The target is YqfC, a sporulation protein from Natroniella; the sequence used may represent just one domain. The site lies mostly on strands, including I31, D35, L37, Y47, L69 through D74, V79 and N81.

Target sequence: MGRKEEVKAKITEMFNLPQDVVLNLPRLVLIGNLDLLIENHRGIIYYSPELIKVRIYHGLILIEGSELLIEELDKDTIVINGVLNDFSFKLD

Starting antibody Fv: VH: EVQLLESGGGLVQPGGSLRLSCAASGFTVSKHVMSWVRQAPGKGLEWVSAIYPVGGNTYYADSVKGRFTISRDNSKNTLYLQMNSLRAEDTAVYYCAKKGFPGRGFEFWGQGTLVTVSS VL: DIQMTQSPSSLSASVGDRVTITCRASQSVINRLNWYQQKPGKAPKLLIYAASSLQSGVPSRFSGSGSGTDFTLTISSLQPEDFATYYCQQEVSRIWTFGQGTKVEIK

Folding the sequences together gives this model.
Amino acid sequence: MGRKEEVKAKITEMFNLPQDVVLNLPRLVLIGNLDLLIENHRGIIYYSPELIKVRIYHGLILIEGSELLIEELDKDTIVINGVLNDFSFKLD
Amino acid sequence: EVQLLESGGGLVQPGGSLRLSCAASGFTVSKHVMSWVRQAPGKGLEWVSAIYPVGGNTYYADSVKGRFTISRDNSKNTLYLQMNSLRAEDTAVYYCAKKGFPGRGFEFWGQGTLVTVSS
Amino acid sequence: DIQMTQSPSSLSASVGDRVTITCRASQSVINRLNWYQQKPGKAPKLLIYAASSLQSGVPSRFSGSGSGTDFTLTISSLQPEDFATYYCQQEVSRIWTFGQGTKVEIK
Repeated sequence: MGRKEEVKAKITEMFNLPQDVVLNLPRLVLIGNLDLLIENHRGIIYYSPELIKVRIYHGLILIEGSELLIEELDKDTIVINGVLNDFSFKLD
Repeated sequence: EVQLLESGGGLVQPGGSLRLSCAASGFTVSKHVMSWVRQAPGKGLEWVSAIYPVGGNTYYADSVKGRFTISRDNSKNTLYLQMNSLRAEDTAVYYCAKKGFPGRGFEFWGQGTLVTVSS
Repeated sequence: DIQMTQSPSSLSASVGDRVTITCRASQSVINRLNWYQQKPGKAPKLLIYAASSLQSGVPSRFSGSGSGTDFTLTISSLQPEDFATYYCQQEVSRIWTFGQGTKVEIK
């Protein structure tokens, strides 16, 4: 268990939350309508300049816009740049 | 342990072509924005081109658009710049650069490879 | 395109001097402004990112400030290894542009 997961486990215990909920929540940081950072993703399942679909633990995030680009992609983080019009969750 | 190594520079006549390579180690090229930046002798830095992760979107400076093509080969972890219809003003040292996360700039640069376009 | 204008184009200074270089953008770049150092025959080296954040391994005598359109790089006490050319660069658009450079020379 890494230090990040240890911190999440302690938060789960403090607030009496289900551990799998806390450890698997996506974190979204939006900087204006230009940059969207997504942490704790499960991969990209669709990409176009108008629509990106990102898998998360309990469903999908749909990102709609124009001139959408993926600036960074690693196992924990995706950075999306472009004109972001909408984003929504499609939960399982 | 990030390393970038450019190659393929040389002397070429106007109207000719060259292909530059940038072998990368210590990271996966296809997961980051990669860029070419050039510097003519005695001049400043000029951004040339970039390629984005996923989808392979590319952007070019106006001075090279239509003549240069950036690409990558993910199996070789290598970035390329195909330069066609070369002109004297394309004479420069060409650097390969890895961009960091947004707001972090070009964190890693290669040593550069010299392209000379001359009759 | 966003135009980046550095001032001065060159300067002469002595070891120990306080050196200030400015960079002006033609439109707001928020805090997405980077500074690079380049020595002759070498690749550029990132010094400052996000206007004021010091890159790992860069001496604390270097500092950056500003936001929007006006930015400053300061060297608090110039050292012999600091004689170089300095470039600002905006990172807010997809067409990334550099300033023309500022050469810092020995007086």

All structures and binding effects described here come from computational prediction, not from experiments. Antibody residues carry H: (heavy) or L: (light) and are numbered sequentially along each chain; target residues have no prefix. Each candidate is compared with the parent, the best design so far.

## Candidate 1

Problem: In CDR-L3, L:R94 hydrogen-bonds to N81 and the E67 backbone and touches L69. What does L:R94V do?

Solution: Predicted binding is weaker, and no reliable pose emerges. Valine's side chain cannot make those bonds, which may contribute.

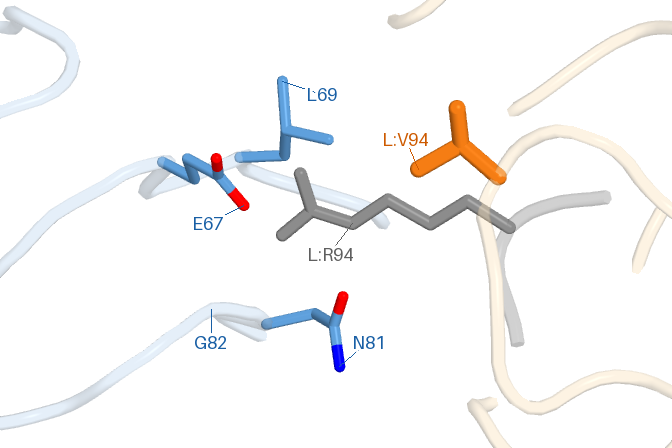
L:R94V beside E67, L69 and N81, with the old side chain gray, the new orange and the target blue. Only one of the repeated predictions is pictured each time, with dashes for its possible hydrogen bonds; the text goes by what most predictions agree on, which may be fewer bonds.

## Candidate 2

Problem: H:K31 in CDR-H1 rests on L73 and pairs with its backbone; H:Y52 in CDR-H2 contacts L69 and E71. How does H:K31S/H:Y52F fare?

Solution: It ranks far higher and becomes the parent. Serine adds a hydrogen bond to the L73 backbone, while phenylalanine keeps tyrosine's contacts. Elsewhere, H:K99 gains a salt bridge with E71, H:P102 meets D35, and H:H32 loses its E72 bond. The new polar contacts may explain the gain, though neither mutation is tested alone.

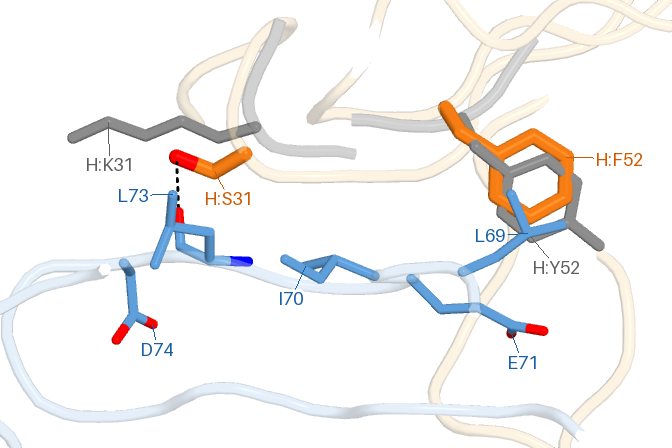
H:K31S/H:Y52F near L69, E71 and L73.

## Candidate 3

Problem: H:S31 bonds to L73, and H:P102 in CDR-H3 touches D35 and V79. What follows from H:S31K/H:P102F?

Solution: The pair underperforms in silico. Phenylalanine reaches I31, but serine's extra bond and the H:K99 salt bridge disappear, perhaps outweighing that gain.

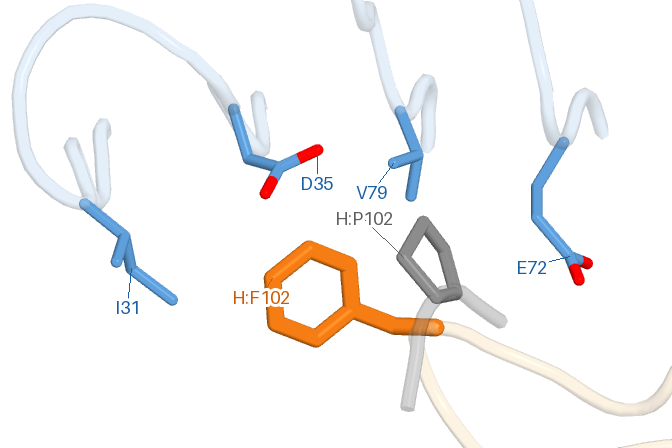
H:P102F near I31, D35 and V79, with the parent overlaid on the new pose.

## Candidate 4

Problem: What if H:S31Y alone replaces the serine bonded to L73?

Solution: The calculation disfavors it. Tyrosine lies against L73 as lysine did. Despite gains at E72 and T77, the extra backbone bond and H:K99 bridge vanish again, suggesting that a small hydroxyl side chain fits better.

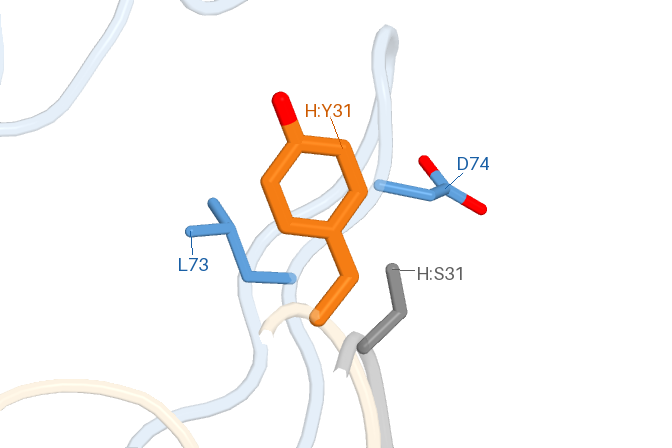
H:S31Y beside L73 and D74.

## Candidate 5

Problem: H:V54 sits against Y47 and I70, while L:R94 bonds to E67 and N81. What does H:V54I/L:R94K do?

Solution: Predicted binding is far weaker. Both mutations are conservative, and with no dependable pose, contacts cannot explain the drop.

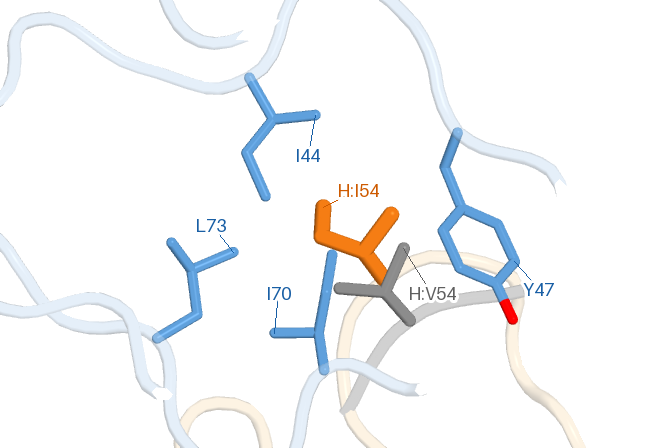
H:V54I among I44, Y47, I70 and L73.

## Candidate 6

Problem: H:F101 touches V79, and H:P102 touches D35 and V79. How does H:F101T/H:P102F compare?

Solution: It outperforms the parent in silico and is carried forward. Threonine adds contact with E71, and phenylalanine with I31 and L37. Shifting the ring along the loop probably covers this hydrophobic patch better, although either mutation may contribute.

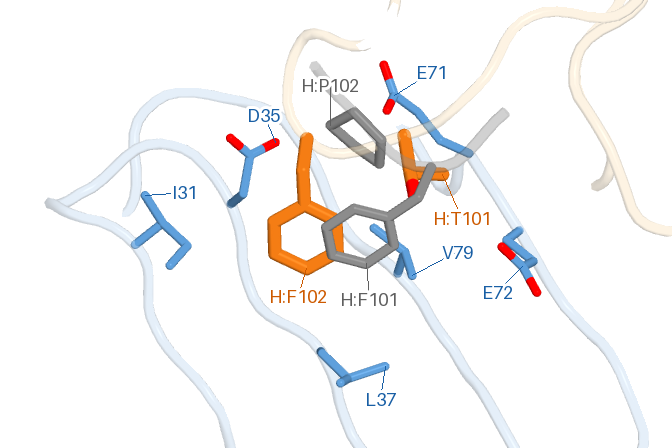
H:F101T/H:P102F with I31, L37, E71 and V79.

## Candidate 7

Problem: H:V33 leans on E71 and bonds to its backbone; H:F102 covers I31, D35, L37 and V79. What comes of H:V33S/H:F102H?

Solution: It ranks far lower. Serine keeps only the backbone bond, histidine finds no stable contact, and H:T101 disengages. A new salt bridge from H:R104 to D35 apparently cannot replace the lost nonpolar packing.

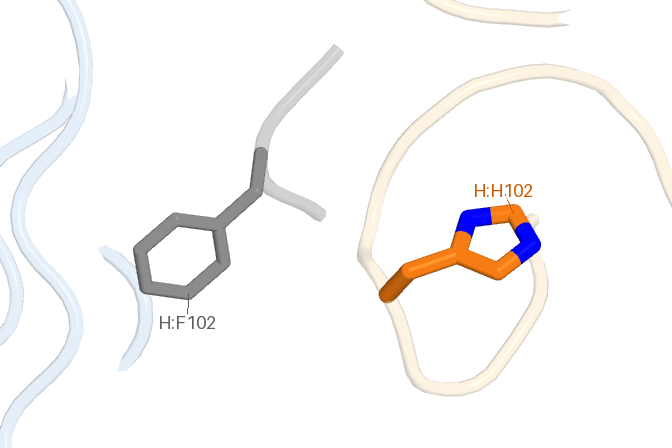
H:F102H, with the parent overlaid on the new pose.

## Candidate 8

Problem: H:S31 bonds to L73, and L:R32 in CDR-L1 forms a salt bridge with D35. What about H:S31W/L:R32M?

Solution: The calculation strongly disfavors it and cannot place the antibody confidently. Tryptophan's bulk, the lost charge or both could be responsible.

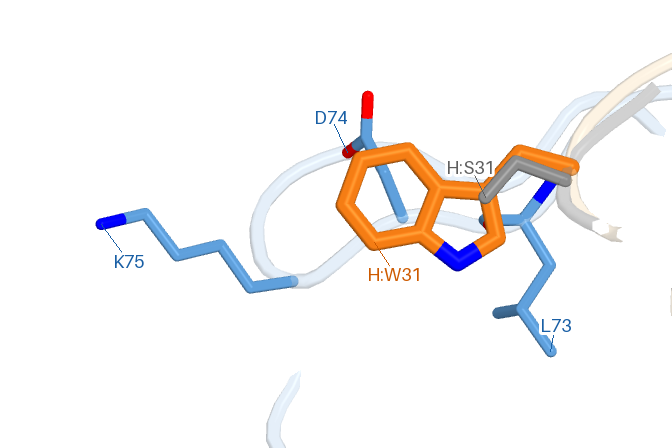
H:S31W overlaid on the parent's pose near L73, D74 and K75.

## Candidate 9

Problem: H:N57 in CDR-H2 hydrogen-bonds to Y47 and touches L69; H:T101 meets E71 and V79. How does H:N57W/H:T101M perform?

Solution: It underperforms by a wide margin in silico. Tryptophan touches Y47 without bonding, and methionine trades E71 for E72. L:R94 loses its N81 backbone bond, and H:R104 approaches the like-charged R3, so the larger residues may shift the fit.

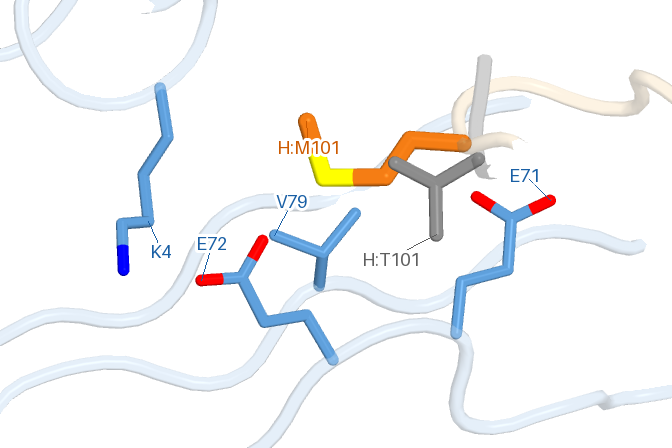
H:T101M near E71, E72 and V79.

## Candidate 10

Problem: H:V54 nestles against Y47 and I70. What is the effect of H:V54A?

Solution: Predicted binding is weaker. Alanine retains only I70, and the bonds from H:N57 to Y47 and H:V33 to E71 disappear. Valine's bulk likely helps seat its neighbors.

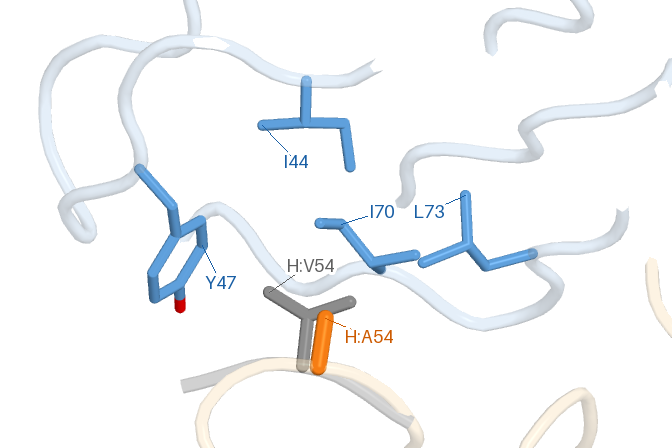
H:V54A among I44, Y47, I70 and L73.

## Candidate 11

Problem: L:R32 pairs with D35, and L:R94 engages E67, L69 and N81. Where does L:R32D/L:R94P rank?

Solution: It ranks lower. Aspartate has no lasting contact and proline only grazes L69, though L:S93 gains a bond to E71. Losing the arginines' polar contacts is the likely cost, and D35 may repel aspartate.

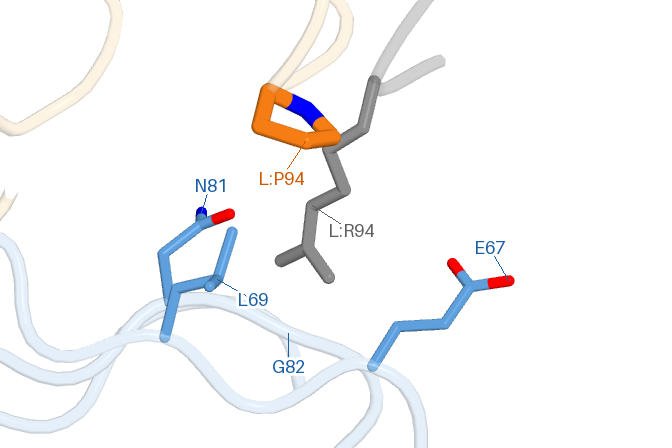
L:R94P near E67, L69 and N81.

## Candidate 12

Problem: H:P53 in CDR-H2 lies against I70 and E71. What happens with H:P53E?

Solution: Predicted binding is far weaker, with no trustworthy pose. Glutamate may repel E71 or loosen a loop that proline stiffens.

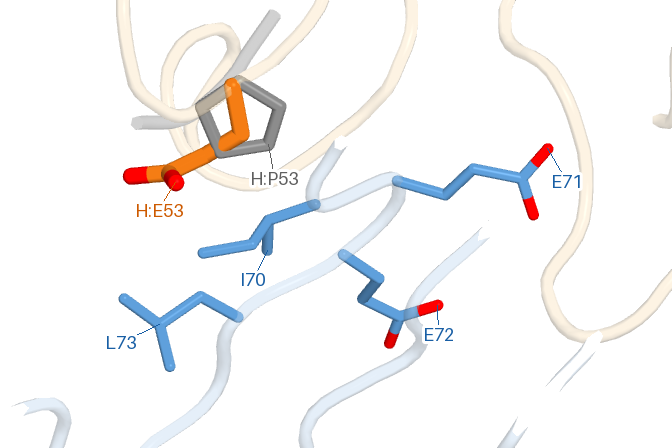
H:P53E beside I70, E71 and E72.

## Candidate 13

Problem: H:Y59 in CDR-H2 rests on L69. What does removing its hydroxyl with H:Y59F do?

Solution: The calculation favors it, making it the parent. Phenylalanine may suit leucine's nonpolar surface, but the unchanged contacts offer no explanation.

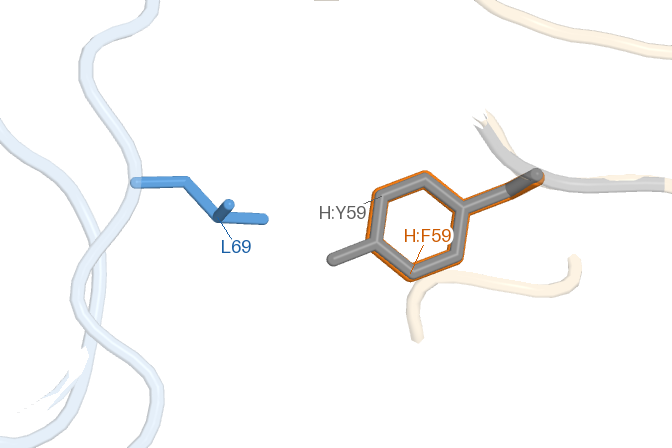
H:Y59F beside L69.

## Candidate 14

Problem: H:F52 contacts L69 and E71. How does the reversion H:F52Y fare?

Solution: It ranks about level, so the parent stays. Tyrosine makes the same contacts, though L:R94 loses its N81 backbone bond. Either ring seems adequate, hinting that serine drove candidate 2's gain.

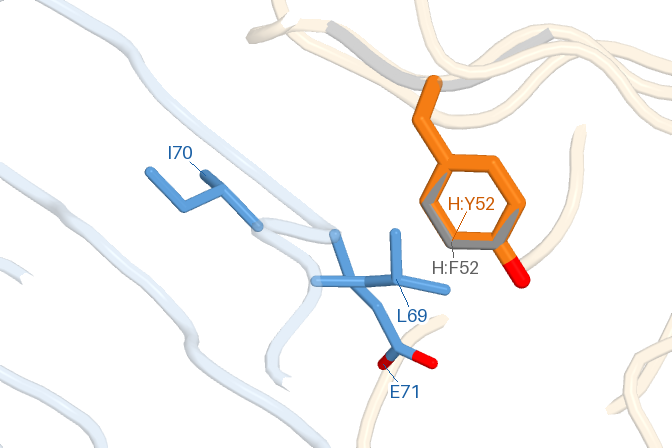
H:F52Y near L69, I70 and E71.

## Candidate 15

Problem: With H:F52 on L69 and E71, and L:R94 bonded to E67 and N81, what does H:F52Y/L:R94K do?

Solution: Predicted binding is essentially unchanged, and the parent is kept. Tyrosine preserves the packing, while lysine makes no persistent contact. Arginine's bonds thus appear dispensable here, casting suspicion on H:V54I in candidate 5, although that parent differed.

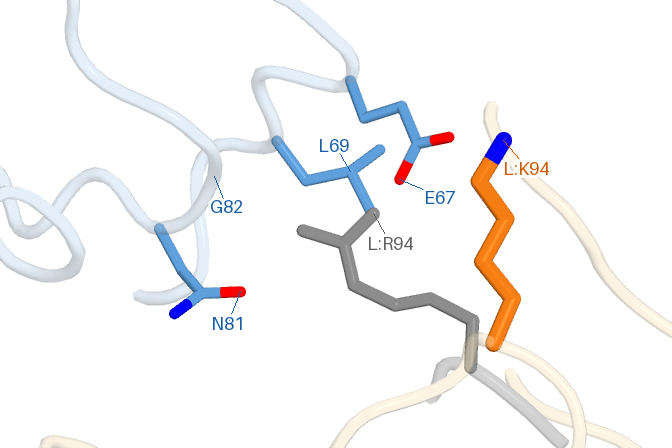
L:R94K near E67, L69 and N81.

## What the predictions favor

Candidate 13 is the best overall, carrying H:K31S/H:Y52F/H:Y59F/H:F101T/H:P102F. It ranks far higher than the start, and its predicted interface is moderately confident.

Final sequence: VH: EVQLLESGGGLVQPGGSLRLSCAASGFTVSSHVMSWVRQAPGKGLEWVSAIFPVGGNTFYADSVKGRFTISRDNSKNTLYLQMNSLRAEDTAVYYCAKKGTFGRGFEFWGQGTLVTVSS VL: DIQMTQSPSSLSASVGDRVTITCRASQSVINRLNWYQQKPGKAPKLLIYAASSLQSGVPSRFSGSGSGTDFTLTISSLQPEDFATYYCQQEVSRIWTFGQGTKVEIK

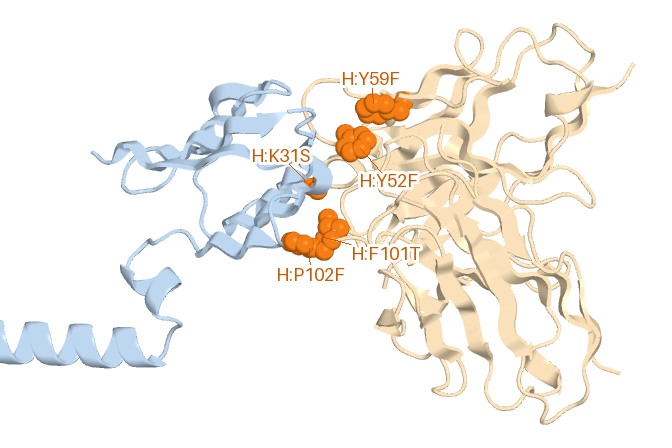
The final complex, with the target pale blue, the antibody pale orange and mutated side chains as orange spheres.

The heavy chain carries most of the modelled interface. Along L69 to L73, the predictions favor a small hydrogen-bonding serine at H:31, either phenylalanine or tyrosine at H:52, proline at H:53, valine at H:54 and phenylalanine at H:59. They favor H:T101 together with H:F102, whose ring covers I31, L37 and V79. Evidence from paired mutations also supports keeping nonpolar H:V33, hydrogen-bonding H:N57 and positive L:R32 opposite D35. H:K99 supplies a positive partner for E71, and a long, positive side chain seems to suit L:94.

The predictions argue against bulk at H:31, an acid at H:53, a smaller residue at H:54 and valine at L:94. Less certainly, they discourage polar replacements at H:33 and H:102, or enlarging H:N57 and H:T101 together.